# A minibinder against a DksA C4-type domain-containing protein

The binder covers a mostly helical surface at the N-terminal end of its target, a DksA C4-type domain-containing protein from the Patescibacteria group. A short target helix leads through a turn into a longer one, and together they present aliphatic side chains bordered by charged and polar ones. The binder is a 64-residue minibinder whose helix 1 and helix 2 are joined by a loop.

Target sequence: MSIIDDIKSAAEVLRKADNIELYQKLLTAQKQALEIMEENRNLKEENRNLLKKIKIKGDMYLRNDAYWGSKDGKEEGPFCTRCLNVESIPVLLHQQGNPAYYQCPNCKSSIKARPELDQPIVAKKFNPFNNGYDL

Starting binder sequence: DRRSRRDRRRRRRALRFLEQLQELIEEIEEMLETGGIKSKETRAEIEAIVSRLQEGVKELRRLL

A model of the two together, with the target as the first chain:
Amino acid sequence: MSIIDDIKSAAEVLRKADNIELYQKLLTAQKQALEIMEENRNLKEENRNLLKKIKIKGDMYLRNDAYWGSKDGKEEGPFCTRCLNVESIPVLLHQQGNPAYYQCPNCKSSIKARPELDQPIVAKKFNPFNNGYDL
Amino acid sequence: DRRSRRDRRRRRRALRFLEQLQELIEEIEEMLETGGIKSKETRAEIEAIVSRLQEGVKELRRLL
């Protein structure tokens, strides 16, 4: 039986006993108890969300402008730093045509998460007047 | 520490509420002692509720 239920029961008995002053004081106490309980519930939810953010970031490390994790001894990633830092969402980046580069499917940012895989582009500038590259 | 300050304010609010509730319980007990309730059944019902409220206050103080 909660304290709120006990206060309500007391108020009902005092109303039946025609003690309006104590009845009204008990109704005020019930309202205060409800407000405290609602605030406590909101704070517990906020704490749970903050702990999720800390846990997600604490299990990852930053390398080459991306977050990386470890699962079962195996490196996972790369994950988007913008989405993790701002939205607390671990979004796996998608490798592009140049395998050094990755793009976030959520926020569309592009990064060079694997510079060791960079393919040097030998020699051509893009030329919009020619369907190819200038040297 | 913002989190610690918020927890301390929350505890102070809860303790003030319990103090106010204890004072209200004491008003009810005083009413019973001065013969404000003549029905035996109503008096017994109020006494049972006061006992539950006192136990609830005691337990909540212990948890704070």

Every structure here, and every rise, fall or tie in binding, is a computed estimate and not a measurement. Each step makes one mutation in the template, meaning the best design so far, and is compared with that template.

## The binder's loop and the outer reaches of the site

The variant with I to R at position 37 has about the same predicted affinity as the template. In the binder's loop, I37 only grazes the target's A17, and arginine finds no lasting partner. There seems to be little to lose here, and the mutation is not kept.

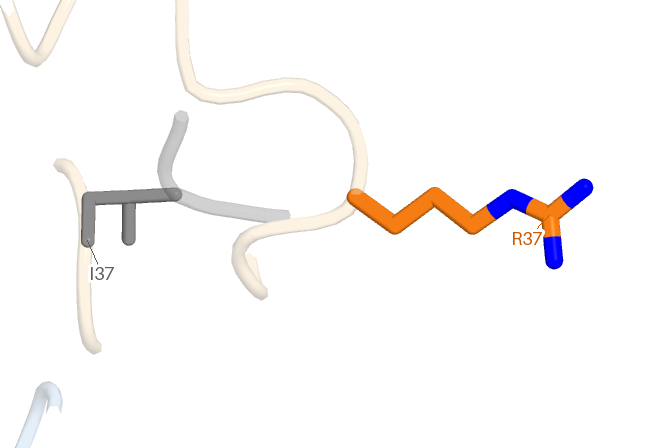
I to R at position 37, with the old binder laid onto the new pose, the old side chain gray and the new one orange; target residues are blue in close-ups, but none is near enough to be drawn here. Each close-up shows one of several predicted models, with close polar atoms joined by dashes; the description keeps to bonds found in a majority of the models.

Applied to this binder, R to E at position 13 is predicted to be detrimental to binding. R13, on helix 1, lies against the target's I36 and forms a salt bridge with its E39. Glutamate gives up both and puts a negative charge next to E39, so attraction probably turns into repulsion. R13 stays.

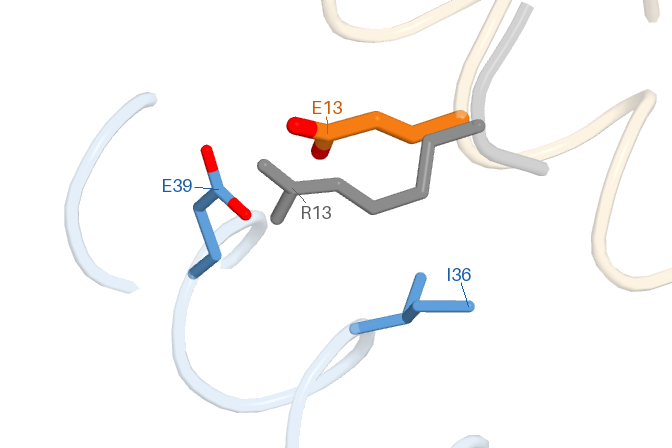
R to E at position 13, with target residues I36 and E39.

R to N at position 3 leaves predicted binding flat. Near the start of helix 1, R3 brushes the target's N47 and L51, while asparagine brushes N47 and L50. Neither side chain really engages this distant end of the site, and the template is unchanged.

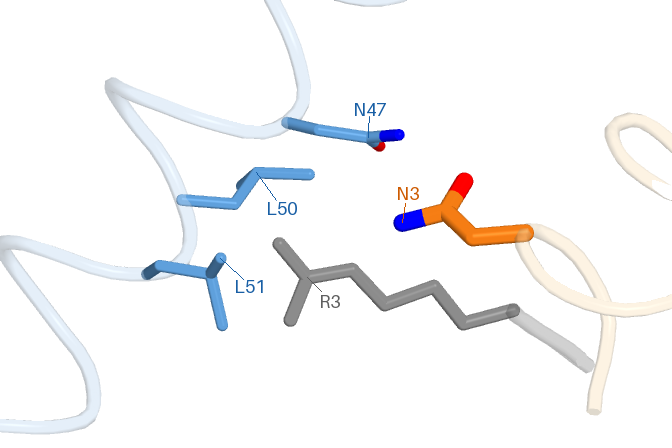
R to N at position 3, with target residues N47, L50 and L51.

Swapped into the template, L to I at position 60 does not appreciably alter modelled binding. Both isomers rest on the target's I3 from helix 2, so this hydrophobic contact appears to accept either shape. The binder's R52 also settles against the target's D6, without evident benefit. L60 is retained.

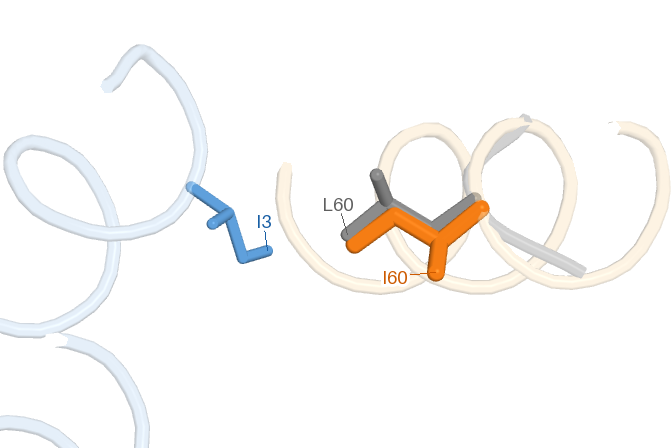
L to I at position 60, with target residue I3.

## Helix 1 across the face of the target

Following Q to F at position 20, the complex shows improved predicted binding. Q20, on helix 1, makes only glancing contact with the target's Q32. Phenylalanine lies across T28, A29 and Q32, and the binder's R52 gains packing against the target's D6. That second change also appears with I60, where it brings no gain, so the ring is the likelier cause. The short side chains of T28 and A29 plausibly leave room for a broad, flat group to cover the helix surface. The F20 design becomes the template.

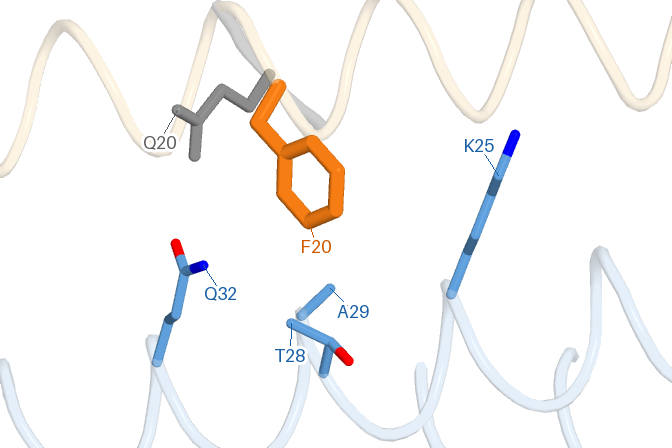
Q to F at position 20, with target residues K25, T28, A29 and Q32.

Introduce I to E at position 28 and the expected result is a decline in binding. I28, on helix 1, packs against the target's L14. Glutamate reaches both L14 and L22, and the binder's R6 and L24 pick up contacts with target L43 and L22, respectively. The extra contact evidently does not compensate, probably because a carboxylate among leucines sheds water without gaining a countercharge. I28 stays.

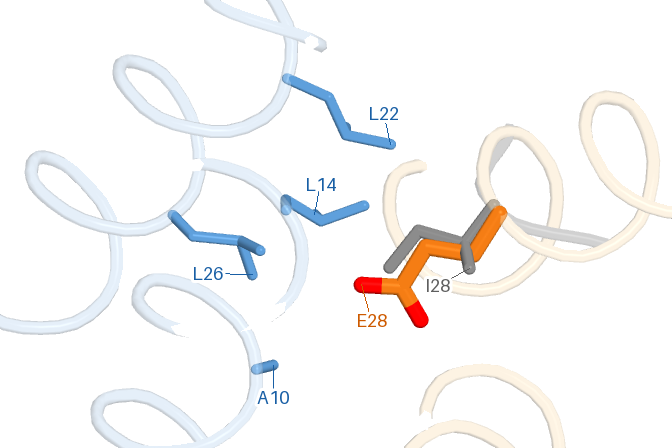
I to E at position 28, with target residues A10, L14, L22 and L26.

The variant with R to M at position 13 shows a large loss of predicted affinity. In the current template, R13 forms salt bridges with the target's E35 and E39 while lying on I36. Methionine preserves the I36 contact, and the binder's R6 gains one with target L43, but the charge pairing is gone. This suggests that arginine's charged tip matters in a way that its nonpolar stem cannot replace. The mutation is dropped.

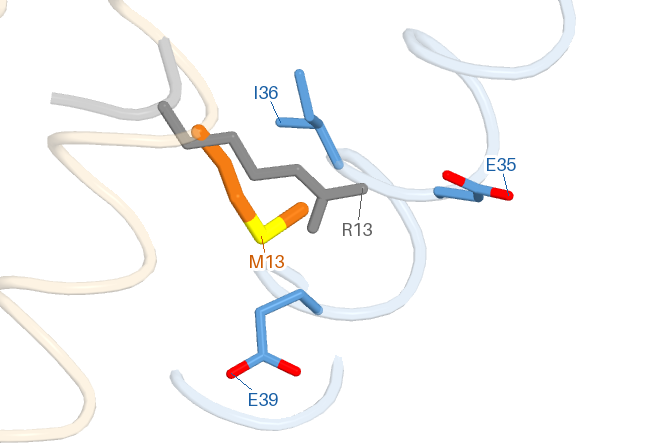
R to M at position 13, with target residues E35, I36 and E39.

E to L at position 27 is predicted to be detrimental to binding. E27, on helix 1, rests on the target's L22 and pairs with its K25. Leucine still meets L22, and the binder's R6 again picks up target L43, but the lysine loses its partner. The missing salt bridge is the likely cost, and E27 remains.

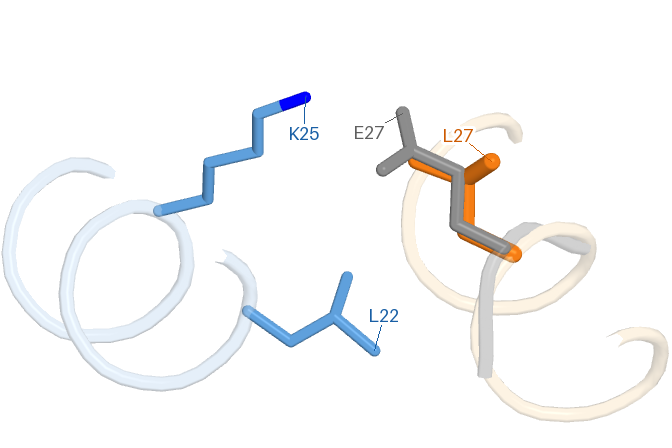
E to L at position 27, with target residues L22 and K25.

E to F at position 27 sends predicted binding far below that of the template. The complex can no longer be modelled with confidence, so the ring's contacts cannot be read. Phenylalanine cannot pair with the target's K25, and its bulk may also fit poorly beside L22. It is not kept.

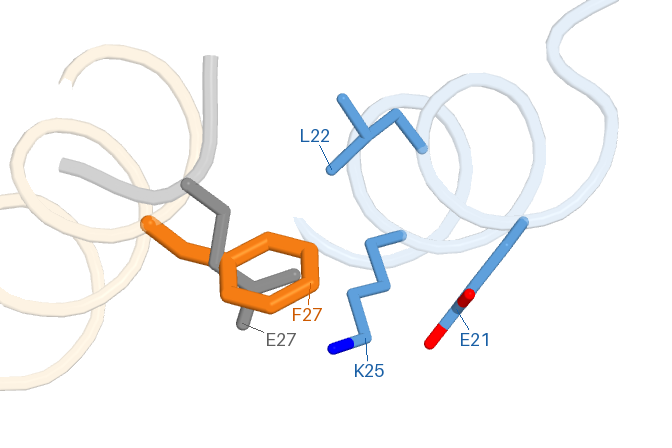
E to F at position 27, with target residues E21, L22 and K25.

Swapped into the template, F to Y at position 17 makes no real difference to computed binding. F17, on helix 1, sits against the target's A29, Q32, A33 and I36. Tyrosine keeps all of these and adds a hydrogen bond to the backbone of A29. Elsewhere, the binder's I28, I46 and I49 gain packing, while its F20 loses target T28 and Q32 and its R10 loses target L43. These gains and losses may cancel out. F17 stays.

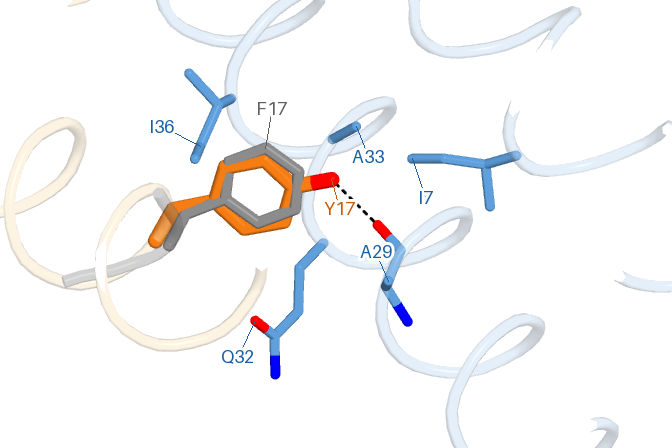
F to Y at position 17, with target residues I7, A29, Q32, A33 and I36.

Following R to M at position 6, the complex shows impaired predicted binding. In this template R6, early in helix 1, only skims the target's L43 and E46, and methionine has no persistent contact. Losing so light a touch does not readily explain the decline, although R6 does pair with E46 in the starting model. R6 is retained.

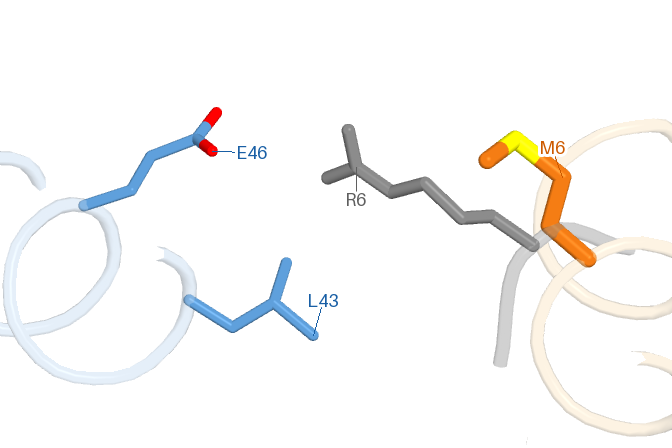
R to M at position 6, with target residues L43 and E46.

## Helix 2 and the polar flanks of helix 1

Introduce G to P at position 56 and the prediction is a steep decline in binding. G56 lies within helix 2, just within reach of the target's I3, and the proline variant yields no reliable model of the complex. Proline lacks the amide hydrogen needed for helical hydrogen bonding, so it probably distorts the helix that carries the neighboring contacts. G56 stays.

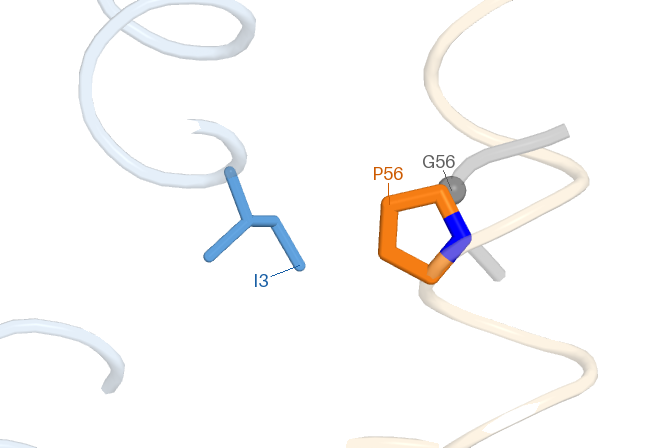
G to P at position 56, with target residue I3.

The variant with R to H at position 6 is level with the template in predicted affinity. Like methionine, histidine forms no stable contact in place of arginine's light touch on the target's L43 and E46, and the binder's R10 also comes away from L43. Arginine is therefore not essential here, and the contacts leave it unclear why histidine fares better than methionine. The template is unchanged.

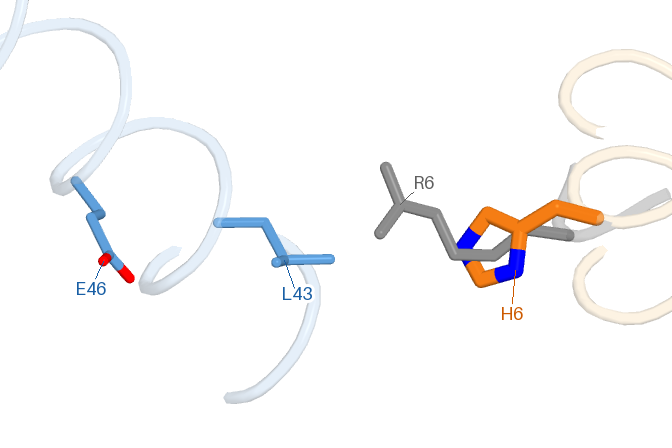
R to H at position 6, with target residues L43 and E46.

Applied to this binder, E to Y at position 27 is predicted to be strongly detrimental. As with phenylalanine, no trustworthy binding arrangement emerges to replace glutamate's contacts with the target's L22 and K25. Every substitution tried here removes the negative charge, and the aromatics fare worse than leucine, suggesting an added penalty for size or shape. E27 remains.

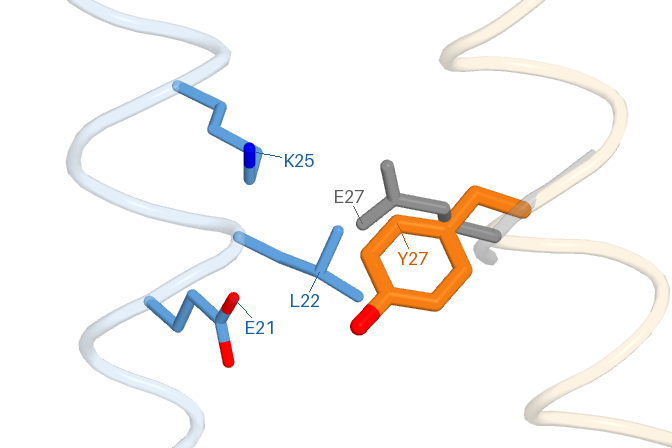
E to Y at position 27, with target residues E21, L22 and K25.

L to V at position 53 takes predicted binding sharply down. From helix 2, L53 packs against the target's D6 and I7, whereas the shorter valine reaches only D6. The effects spread: the binder's M31 loses target L14 and N19, and its F20 loses target Q32, although binder I28, I37 and I49 gain contacts. Leucine's reach may help seat the whole binder, and β-branched valine is also less at home in a helix. L53 stays.

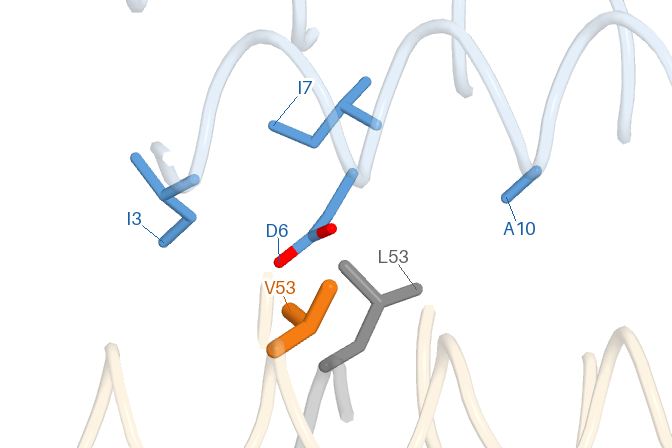
L to V at position 53, with target residues I3, D6, I7 and A10.

Swapped into the template, R to F at position 13 greatly impairs modelled binding. The ring keeps the contact with the target's I36 but cannot form salt bridges with E35 and E39. Glutamate, methionine and phenylalanine all lower predicted binding, which points to a need for positive charge. The contacts do not explain why the charge reversal, made in the earlier template, costs the least. R13 is retained.

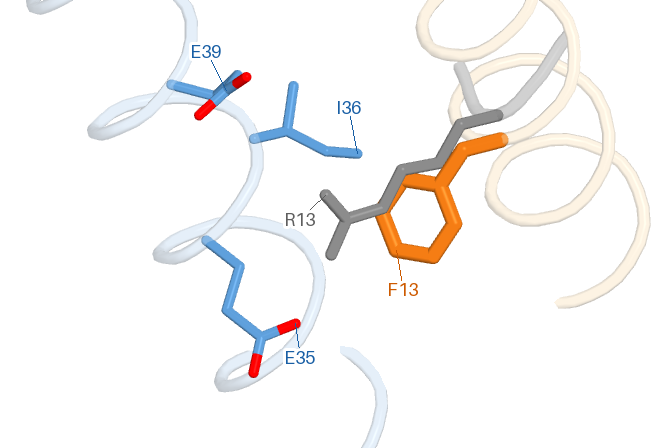
R to F at position 13, with target residues E35, I36 and E39.

## Around the target's short helix and turn

Following M to F at position 31, the complex shows improved predicted binding. M31, near the end of helix 1, contacts the target's L14, N19 and L22. Phenylalanine keeps L14 and N19 and exchanges L22 for A17. The binder's I28, I37 and I46 gain packing on target L26, A17 and A10, respectively, while its I49 and L60 lose target V13 and I3. A rigid ring may fill the corner at the target's turn better than flexible methionine, though the surrounding shifts could also contribute. This design, with F20 and F31, becomes the template.

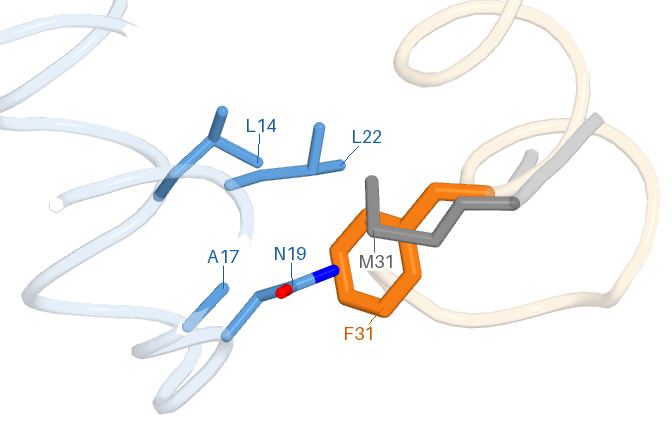
M to F at position 31, with target residues L14, A17, N19 and L22.

Introduce T to D at position 42 and there is no notable shift in predicted binding. T42, on helix 2, lightly touches the target's V13. Aspartate instead lies against the target's K16 and forms a salt bridge with it, while the binder's I37 loses target A17. A charge pair at the edge of the site may be worth little in water, or the lost packing may offset it. T42 stays.

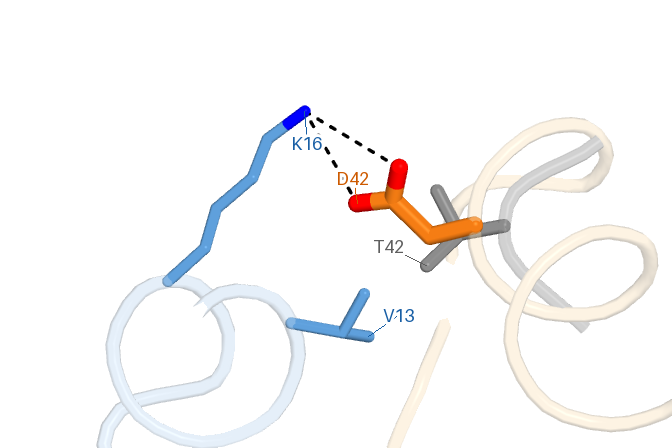
T to D at position 42, with target residues V13 and K16.

The variant with E to R at position 45 shows parity in predicted affinity. In this template E45, on helix 2, scarcely reaches the target's V13. Arginine packs against V13 but forms no salt bridge, so the position seems fairly indifferent to the sign of its charge. The mutation is not carried forward.

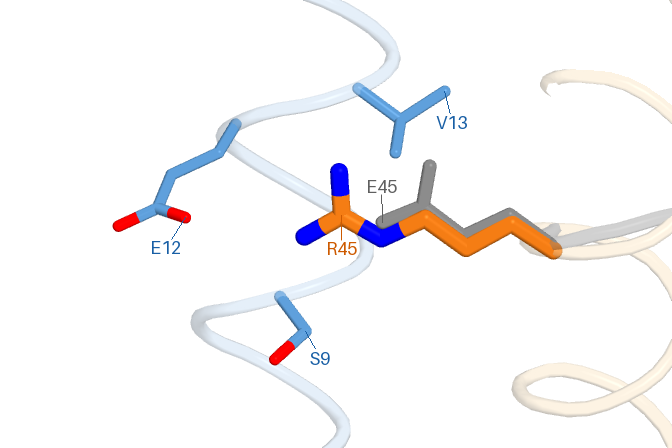
E to R at position 45, with target residues S9, E12 and V13.

## The interface as a whole

The best design carries Q to F at position 20 and M to F at position 31. Its predicted binding is far better than that of the starting binder, and its interface is modelled with confidence.

Final binder sequence: DRRSRRDRRRRRRALRFLEFLQELIEEIEEFLETGGIKSKETRAEIEAIVSRLQEGVKELRRLL

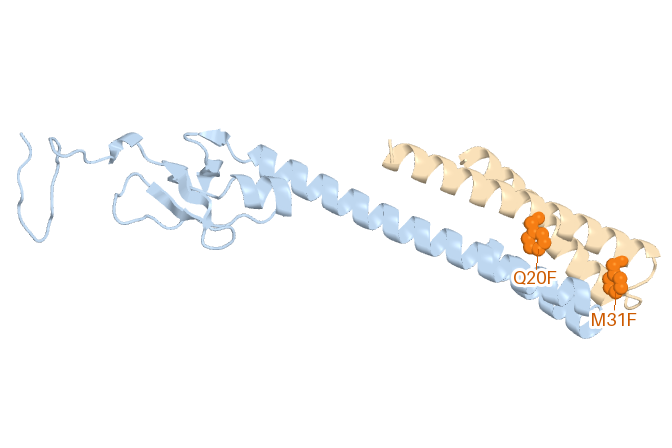
The whole final complex, with the target pale blue, the binder pale orange and the side chains that differ from the start shown as orange spheres.

The predictions favor a hydrophobic center with aromatic rings at selected spots. The binder's F20 covers target T28 and A29, and its F31 meets target L14, A17 and N19. Binder position 17 takes either phenylalanine or tyrosine against target A29, Q32, A33 and I36. Isoleucine is preferred to glutamate at binder position 28, beside target L14, and leucine to valine at position 53, on the target's short helix. The binder's L21, L24, I46 and I49 extend this nonpolar face, although no step tests them.

On the flanks, the predictions favor matched charges: arginine at binder position 13 for target E35 and E39, and glutamate at binder position 27 for target K25. The substitutions tried at binder positions 3, 37, 42, 45 and 60 make little difference, while position 6 accepts histidine but fares worse with methionine. The changes to avoid, by these estimates, are hydrophobic replacements at 13 or 27, an acid at 13 or 28, valine at 53, and proline within helix 2 at 56.